The target is the bacterial large ribosomal subunit protein uL22: METVSKAIIKYVRISPRKARLVADMVRGMEVFTAVQILRNTNKKGARIVEKAILSAAANARNKESNLDVDNLIISKIFVDVGPTKVWKRFRAGTMGRVFRFRRHHAHLSVFLSKT

The starting binder is a nanobody: QVQLVESGGGLVQAGGSLRLSCAASGRVPILIAMGWFRQAQGKEREFVATIDILEGITYYTNSVKGRFTISRDDATNTVYLQMNSLKPEDTAIYYCAAIGPAPGPDPRDPNDFDYWGQGTQVTVSS

Residues are numbered sequentially along each chain, not by an antibody scheme. Every structure and outcome here is a computed prediction, and nothing has been measured.

The site is mostly helical. The target's V31, F32, V35, L54, A57, A58 and V69 offer nonpolar surface, among the charged R39, R47, E50, K51, R61, D68 and D70. The nanobody reaches it with all three CDR loops, and its D114 forms a salt bridge with target R61.

The first candidate is I30F, in CDR1. The binder's I30 rests against target V31, F32, V35 and D70, and its backbone hydrogen-bonds to D70. Computed binding goes down sharply. The complex cannot be placed with confidence, perhaps because an aromatic ring is too large for this spot.

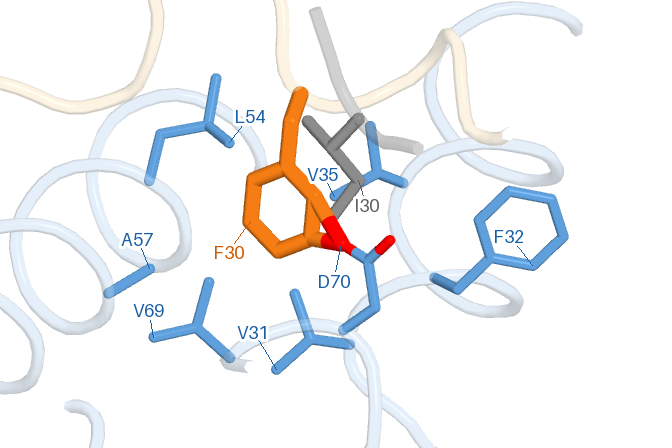
I30F near target V31, F32, V35 and D70, with the old side chain gray, the new one orange and target residues blue. Throughout, dashed lines are the polar contacts of just the one model drawn; some don't hold up in repeat predictions, and the text doesn't count them.

P29I changes the neighboring proline, which only grazes target F32 and D70. It comes out far behind in the prediction, with no reliable pose. Proline restricts the backbone, so it may matter more for shaping CDR1 than for its own contacts.

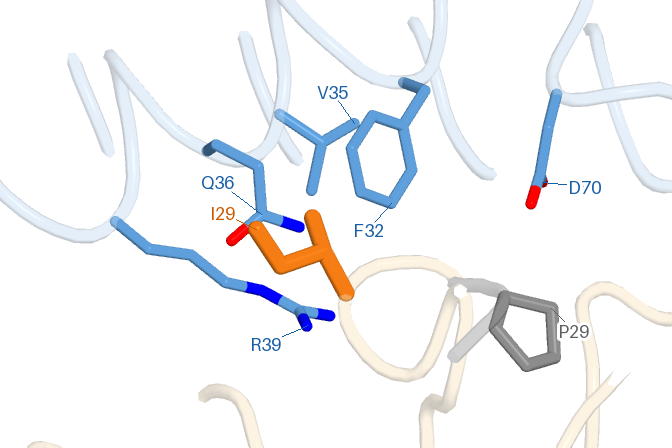
P29I, laid onto the earlier pose, near target F32, V35 and D70.

I30L+E55I pairs a rearranged side chain at the V31, F32 and V35 patch with removal of a CDR2 glutamate that brushes target K51. Again computed binding drops steeply and the pose is uncertain. Leucine's different branching, the lost negative charge, or both could be responsible.

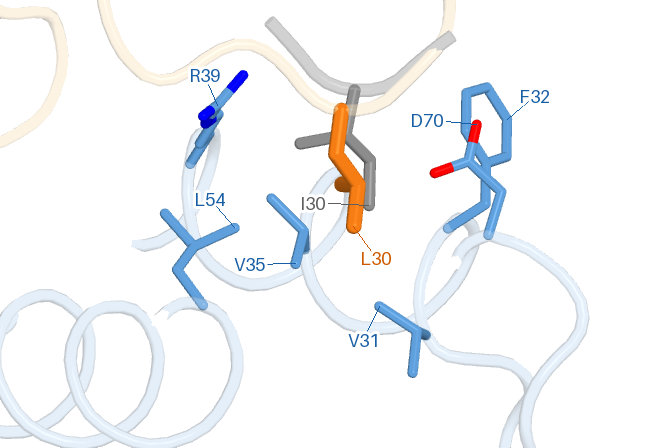
I30L near target V31, F32, V35 and D70.

I30F+P101M adds a CDR3 mutation to the phenylalanine. The binder's P101 sits against target A57 and V69, with a backbone hydrogen bond to R61. The pair falls far behind in the prediction and finds no dependable placement. Since I30F does this alone, little is learned about the methionine.

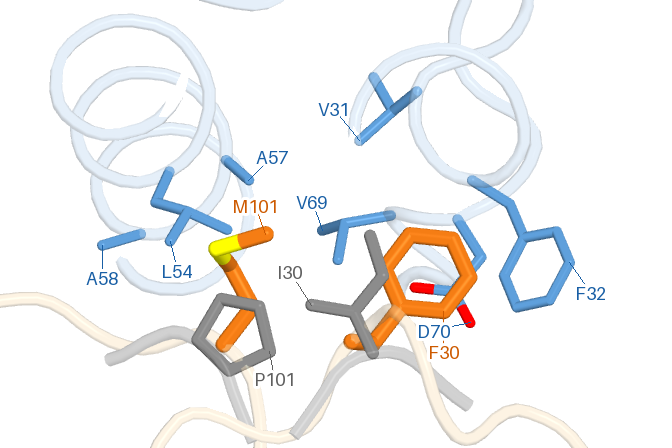
I30F+P101M, laid onto the earlier pose, near target F32, A57 and V69.

In P29F+L31F+A102G, the proline lightly touches target F32 and D70, L31 hydrogen-bonds through its backbone to R39, and A102 skims A58 and R61. Computed binding goes down a long way, leaving no trustworthy pose. Losing P29 is a plausible cause, though the three mutations cannot be separated.

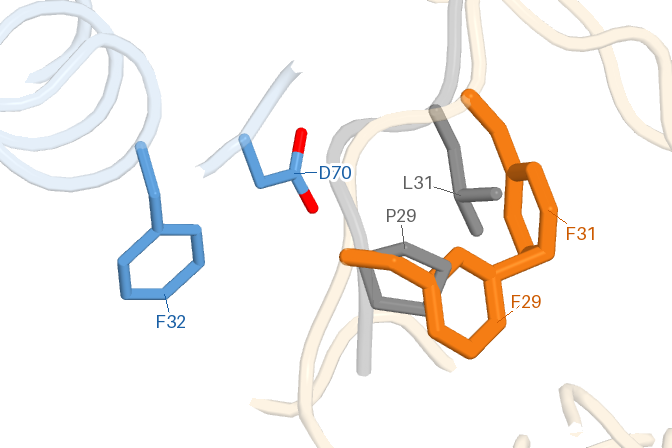
P29F+L31F near target F32 and D70.

I57T alters a CDR2 residue that has no lasting contact with the target. The prediction is essentially unchanged. Threonine makes no steady contact either, which probably explains the indifference, and the starting nanobody remains the best design so far.

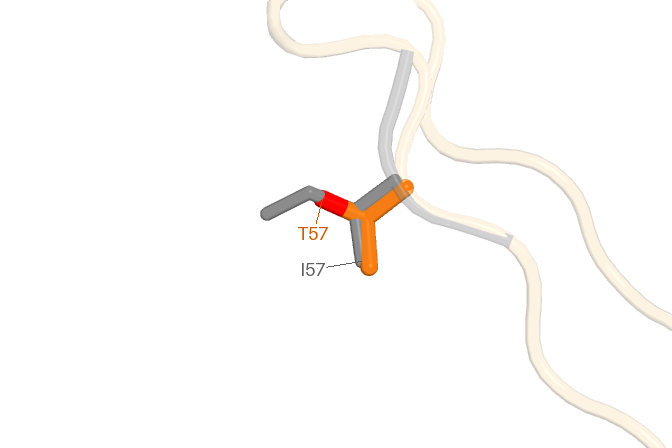
I57T, with no target residue close enough to draw.

G100R puts a long, positive side chain in CDR3, where glycine just reaches target R61. This candidate comes out far ahead in the prediction and becomes the best design so far. The arginine forms a salt bridge with target D70, which apparently outweighs its closeness to the like charge of R61.

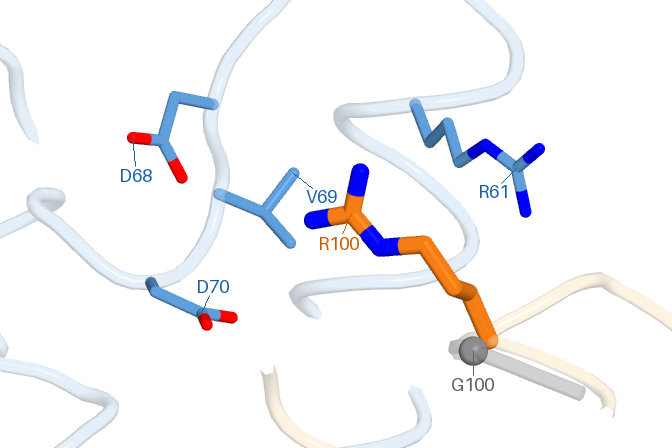
G100R near target R61, D68, V69 and D70.

On that background, P29N trades the proline at the edge of target F32 and D70 for a small polar residue. Computed binding falls heavily and the pose becomes unreliable. Polar and nonpolar replacements now share this result, which supports a structural role for proline.

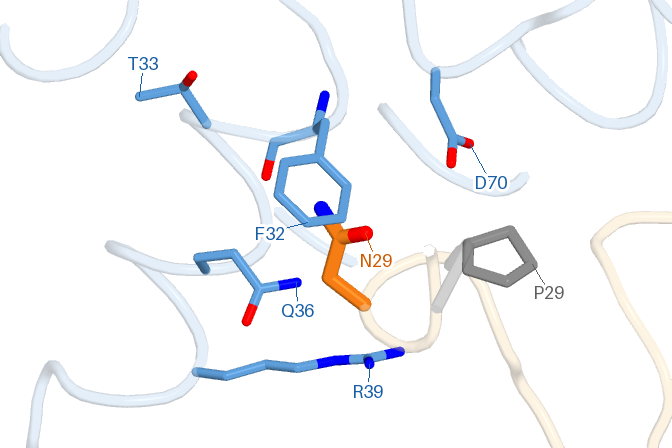
P29N, laid onto the earlier pose, near target F32, R39 and D70.

A102L+G104N changes two CDR3 residues: the alanine skimming target A58 and R61, and a glycine with no steady contact. Computed binding goes up, and both mutations are kept. L102 touches the same residues just as lightly and N104 finds no regular partner, so the contacts do not explain the gain.

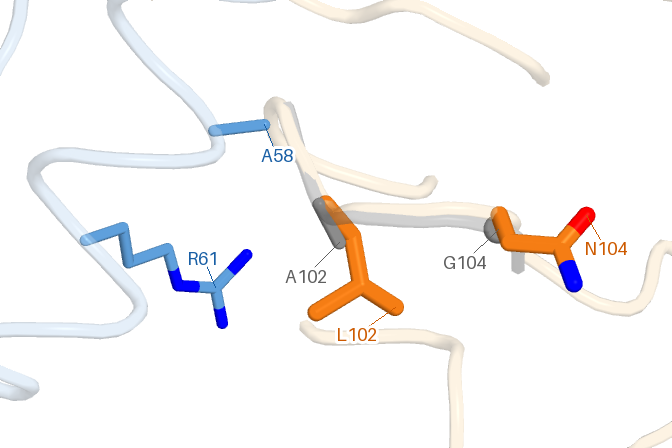
A102L+G104N near target A58 and R61.

Next is I53L+P101F. The binder's I53 grazes target R39, while P101 now lies against A57 and A58, still hydrogen-bonded to R61. The candidate lands far behind in the prediction, without a credible pose. Phenylalanine may be too bulky for a close approach to two alanines, but I53L could also contribute.

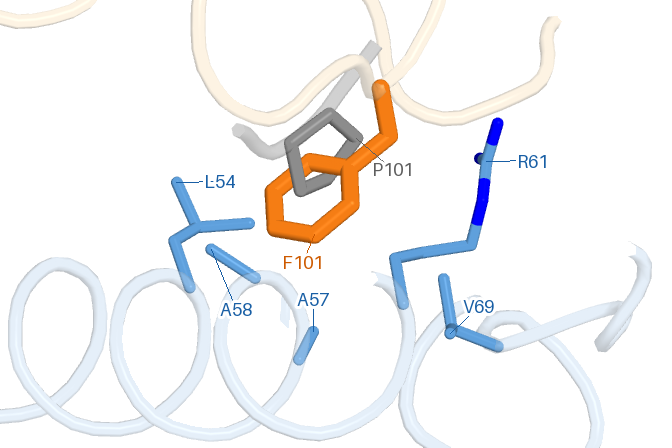
P101F near target A57, A58 and R61.

R27Y+I30V replaces a CDR1 arginine that brushes target N71 and shortens the isoleucine on the V31, F32 and V35 patch. Computed binding goes down, though less than with the earlier position 30 candidates. V30 retains F32, V35 and D70, including the hydrogen bond, but loses V31, and Y27 has no steady contact. Valine may preserve isoleucine's branching while underfilling the space, although the tyrosine could share the cost.

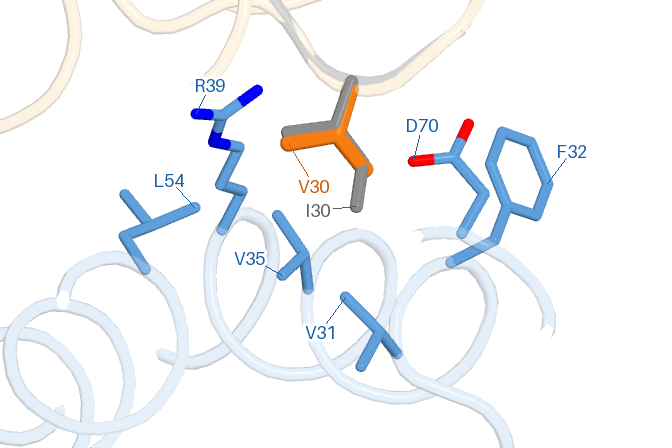
I30V near target V31, F32, V35 and D70.

I30N+P101F changes both the isoleucine on that patch and the proline against target A57 and A58. It trails by a wide margin in the prediction, and its placement is uncertain. An amide is a poor match for nonpolar surface, but P101F has already appeared in a large loss, so neither can be singled out.

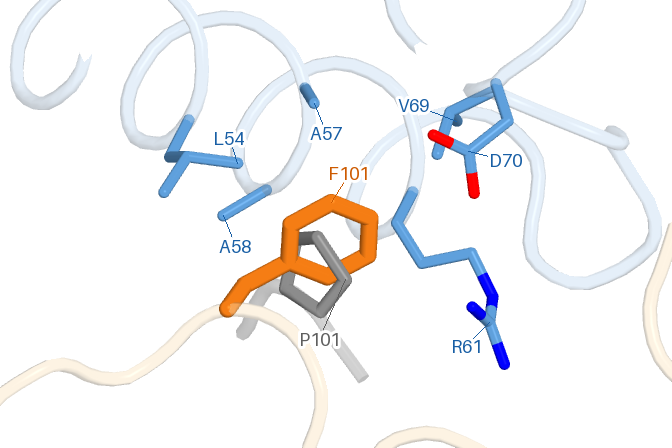
P101F near target A57, A58, R61 and V69.

V28S makes a CDR1 residue smaller and polar where it only lightly meets target F32. Computed binding goes down markedly. Serine still grazes F32 and now D70 too, so the contacts hardly account for the drop. A branched, nonpolar residue here may help support the loop.

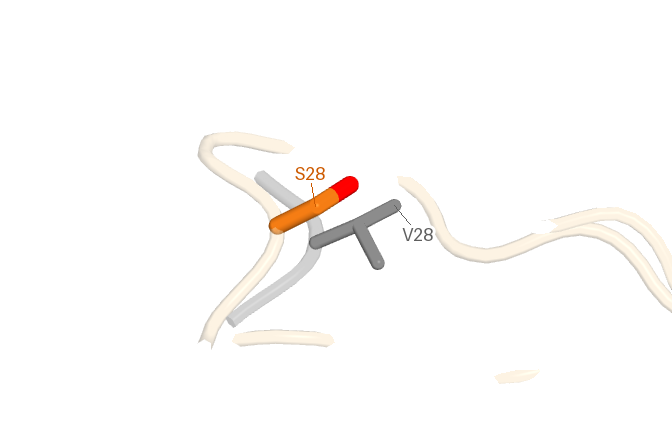
V28S, with no target residue close enough to draw.

R27I+L31W+L54Y alters the arginine near target N71, the leucine whose backbone binds R39, and a CDR2 leucine resting on E50 and K51. The trio comes out well behind in the prediction. I27 brushes F32, W31 keeps the hydrogen bond, and Y54 adds packing and a hydrogen bond to the backbone of target R47. However, the binder's I32 loses contact with target L54. The two larger rings may shift the loops, and the added contacts bring no net predicted gain.

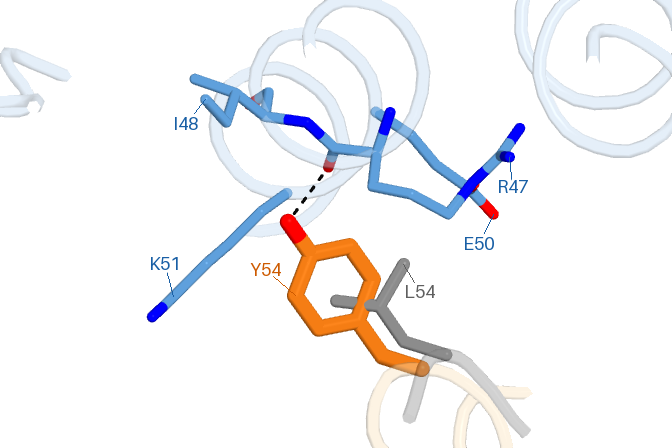
L54Y near target R47, I48, E50 and K51.

V28I+L31F+I32V keeps three CDR1 positions nonpolar. Beforehand, V28 grazes target F32, the L31 backbone binds R39, and I32 leans on target L54. This set comes out ahead in the prediction and is carried forward. All three contacts persist, and the binder's L54 now also reaches R47. A subtly better fit is plausible, with no single mutation creditable. L31F is evidently tolerated here, which points to P29F or A102G in its earlier appearance.

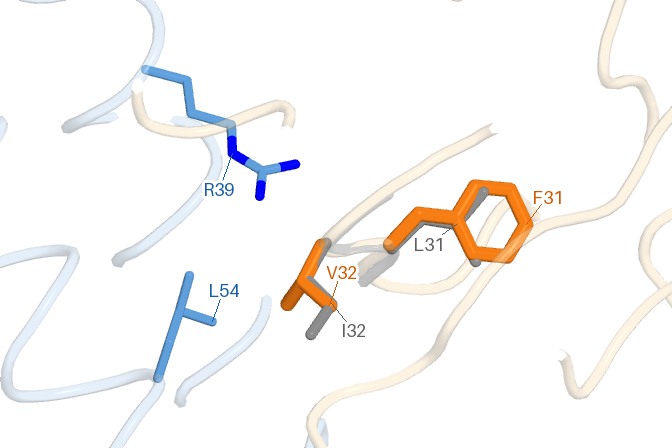
I32V+L31F near target R39 and L54.

D52E+L54S lengthens a CDR2 aspartate with no steady contact and shrinks the leucine lying against target R47, E50 and K51. Computed binding stays about level, and the pair is not kept. E52 remains without a partner, S54 hydrogen-bonds to E50, and binder I53 gains packing on R39, while V32 loses target L54. These gains and losses may cancel, so losing the target L54 contact need not be costly in itself.

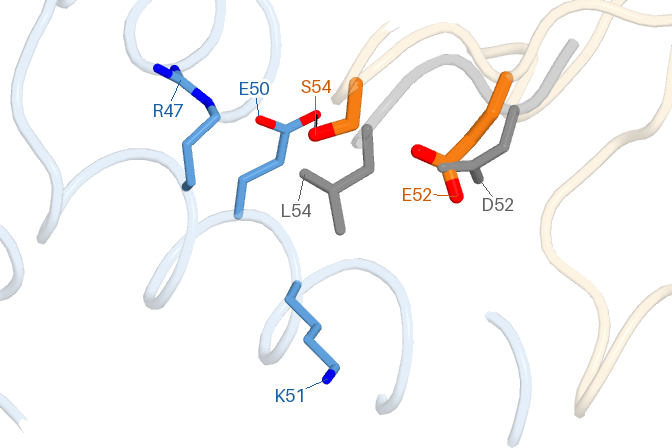
D52E+L54S near target R47, E50 and K51.

The best design overall carries V28I+L31F+I32V+G100R+A102L+G104N: QVQLVESGGGLVQAGGSLRLSCAASGRIPIFVAMGWFRQAQGKEREFVATIDILEGITYYTNSVKGRFTISRDDATNTVYLQMNSLKPEDTAIYYCAAIRPLPNPDPRDPNDFDYWGQGTQVTVSS

It comes out far ahead of the start in the prediction, with a confidently modelled interface. R100 forms salt bridges with both target D68 and D70, and binder E55 pairs with K51. The framework's R72 sits near the like charge of target R39.

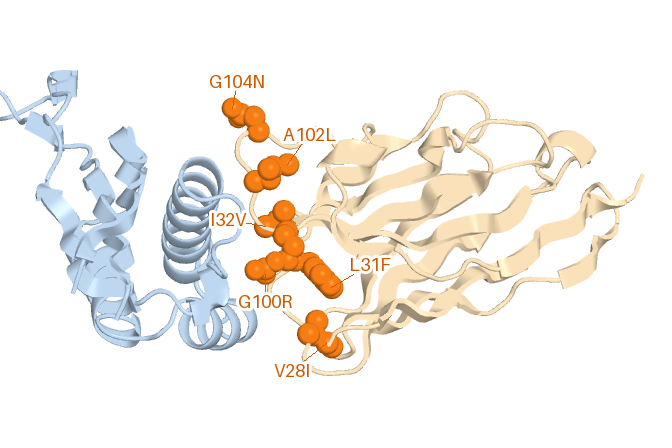
The final complex, with the target pale blue, the binder pale orange and side chains that differ from the start as orange spheres.

Against this target, the predictions favor isoleucine at binder position 30 to cover V31, F32 and V35, with proline at 29 and a branched nonpolar residue at 28. In CDR3 they favor arginine at 100 facing D68 and D70, the one gain traceable to a single mutation. They also favor keeping P101 against A57 and A58, although it was only ever changed alongside other residues.

The favored design retains backbone hydrogen bonds from binder positions 30, 31 and 101 to target D70, R39 and R61. Its P103 lies against A58 and N62, and its acidic E55 and D114 face K51 and R61. Binder position 57 accepts threonine, and 52 and 54 allow some variation. The predictions argue against replacing either P29 or P101, putting an aromatic ring at 30, or making 28 small and polar.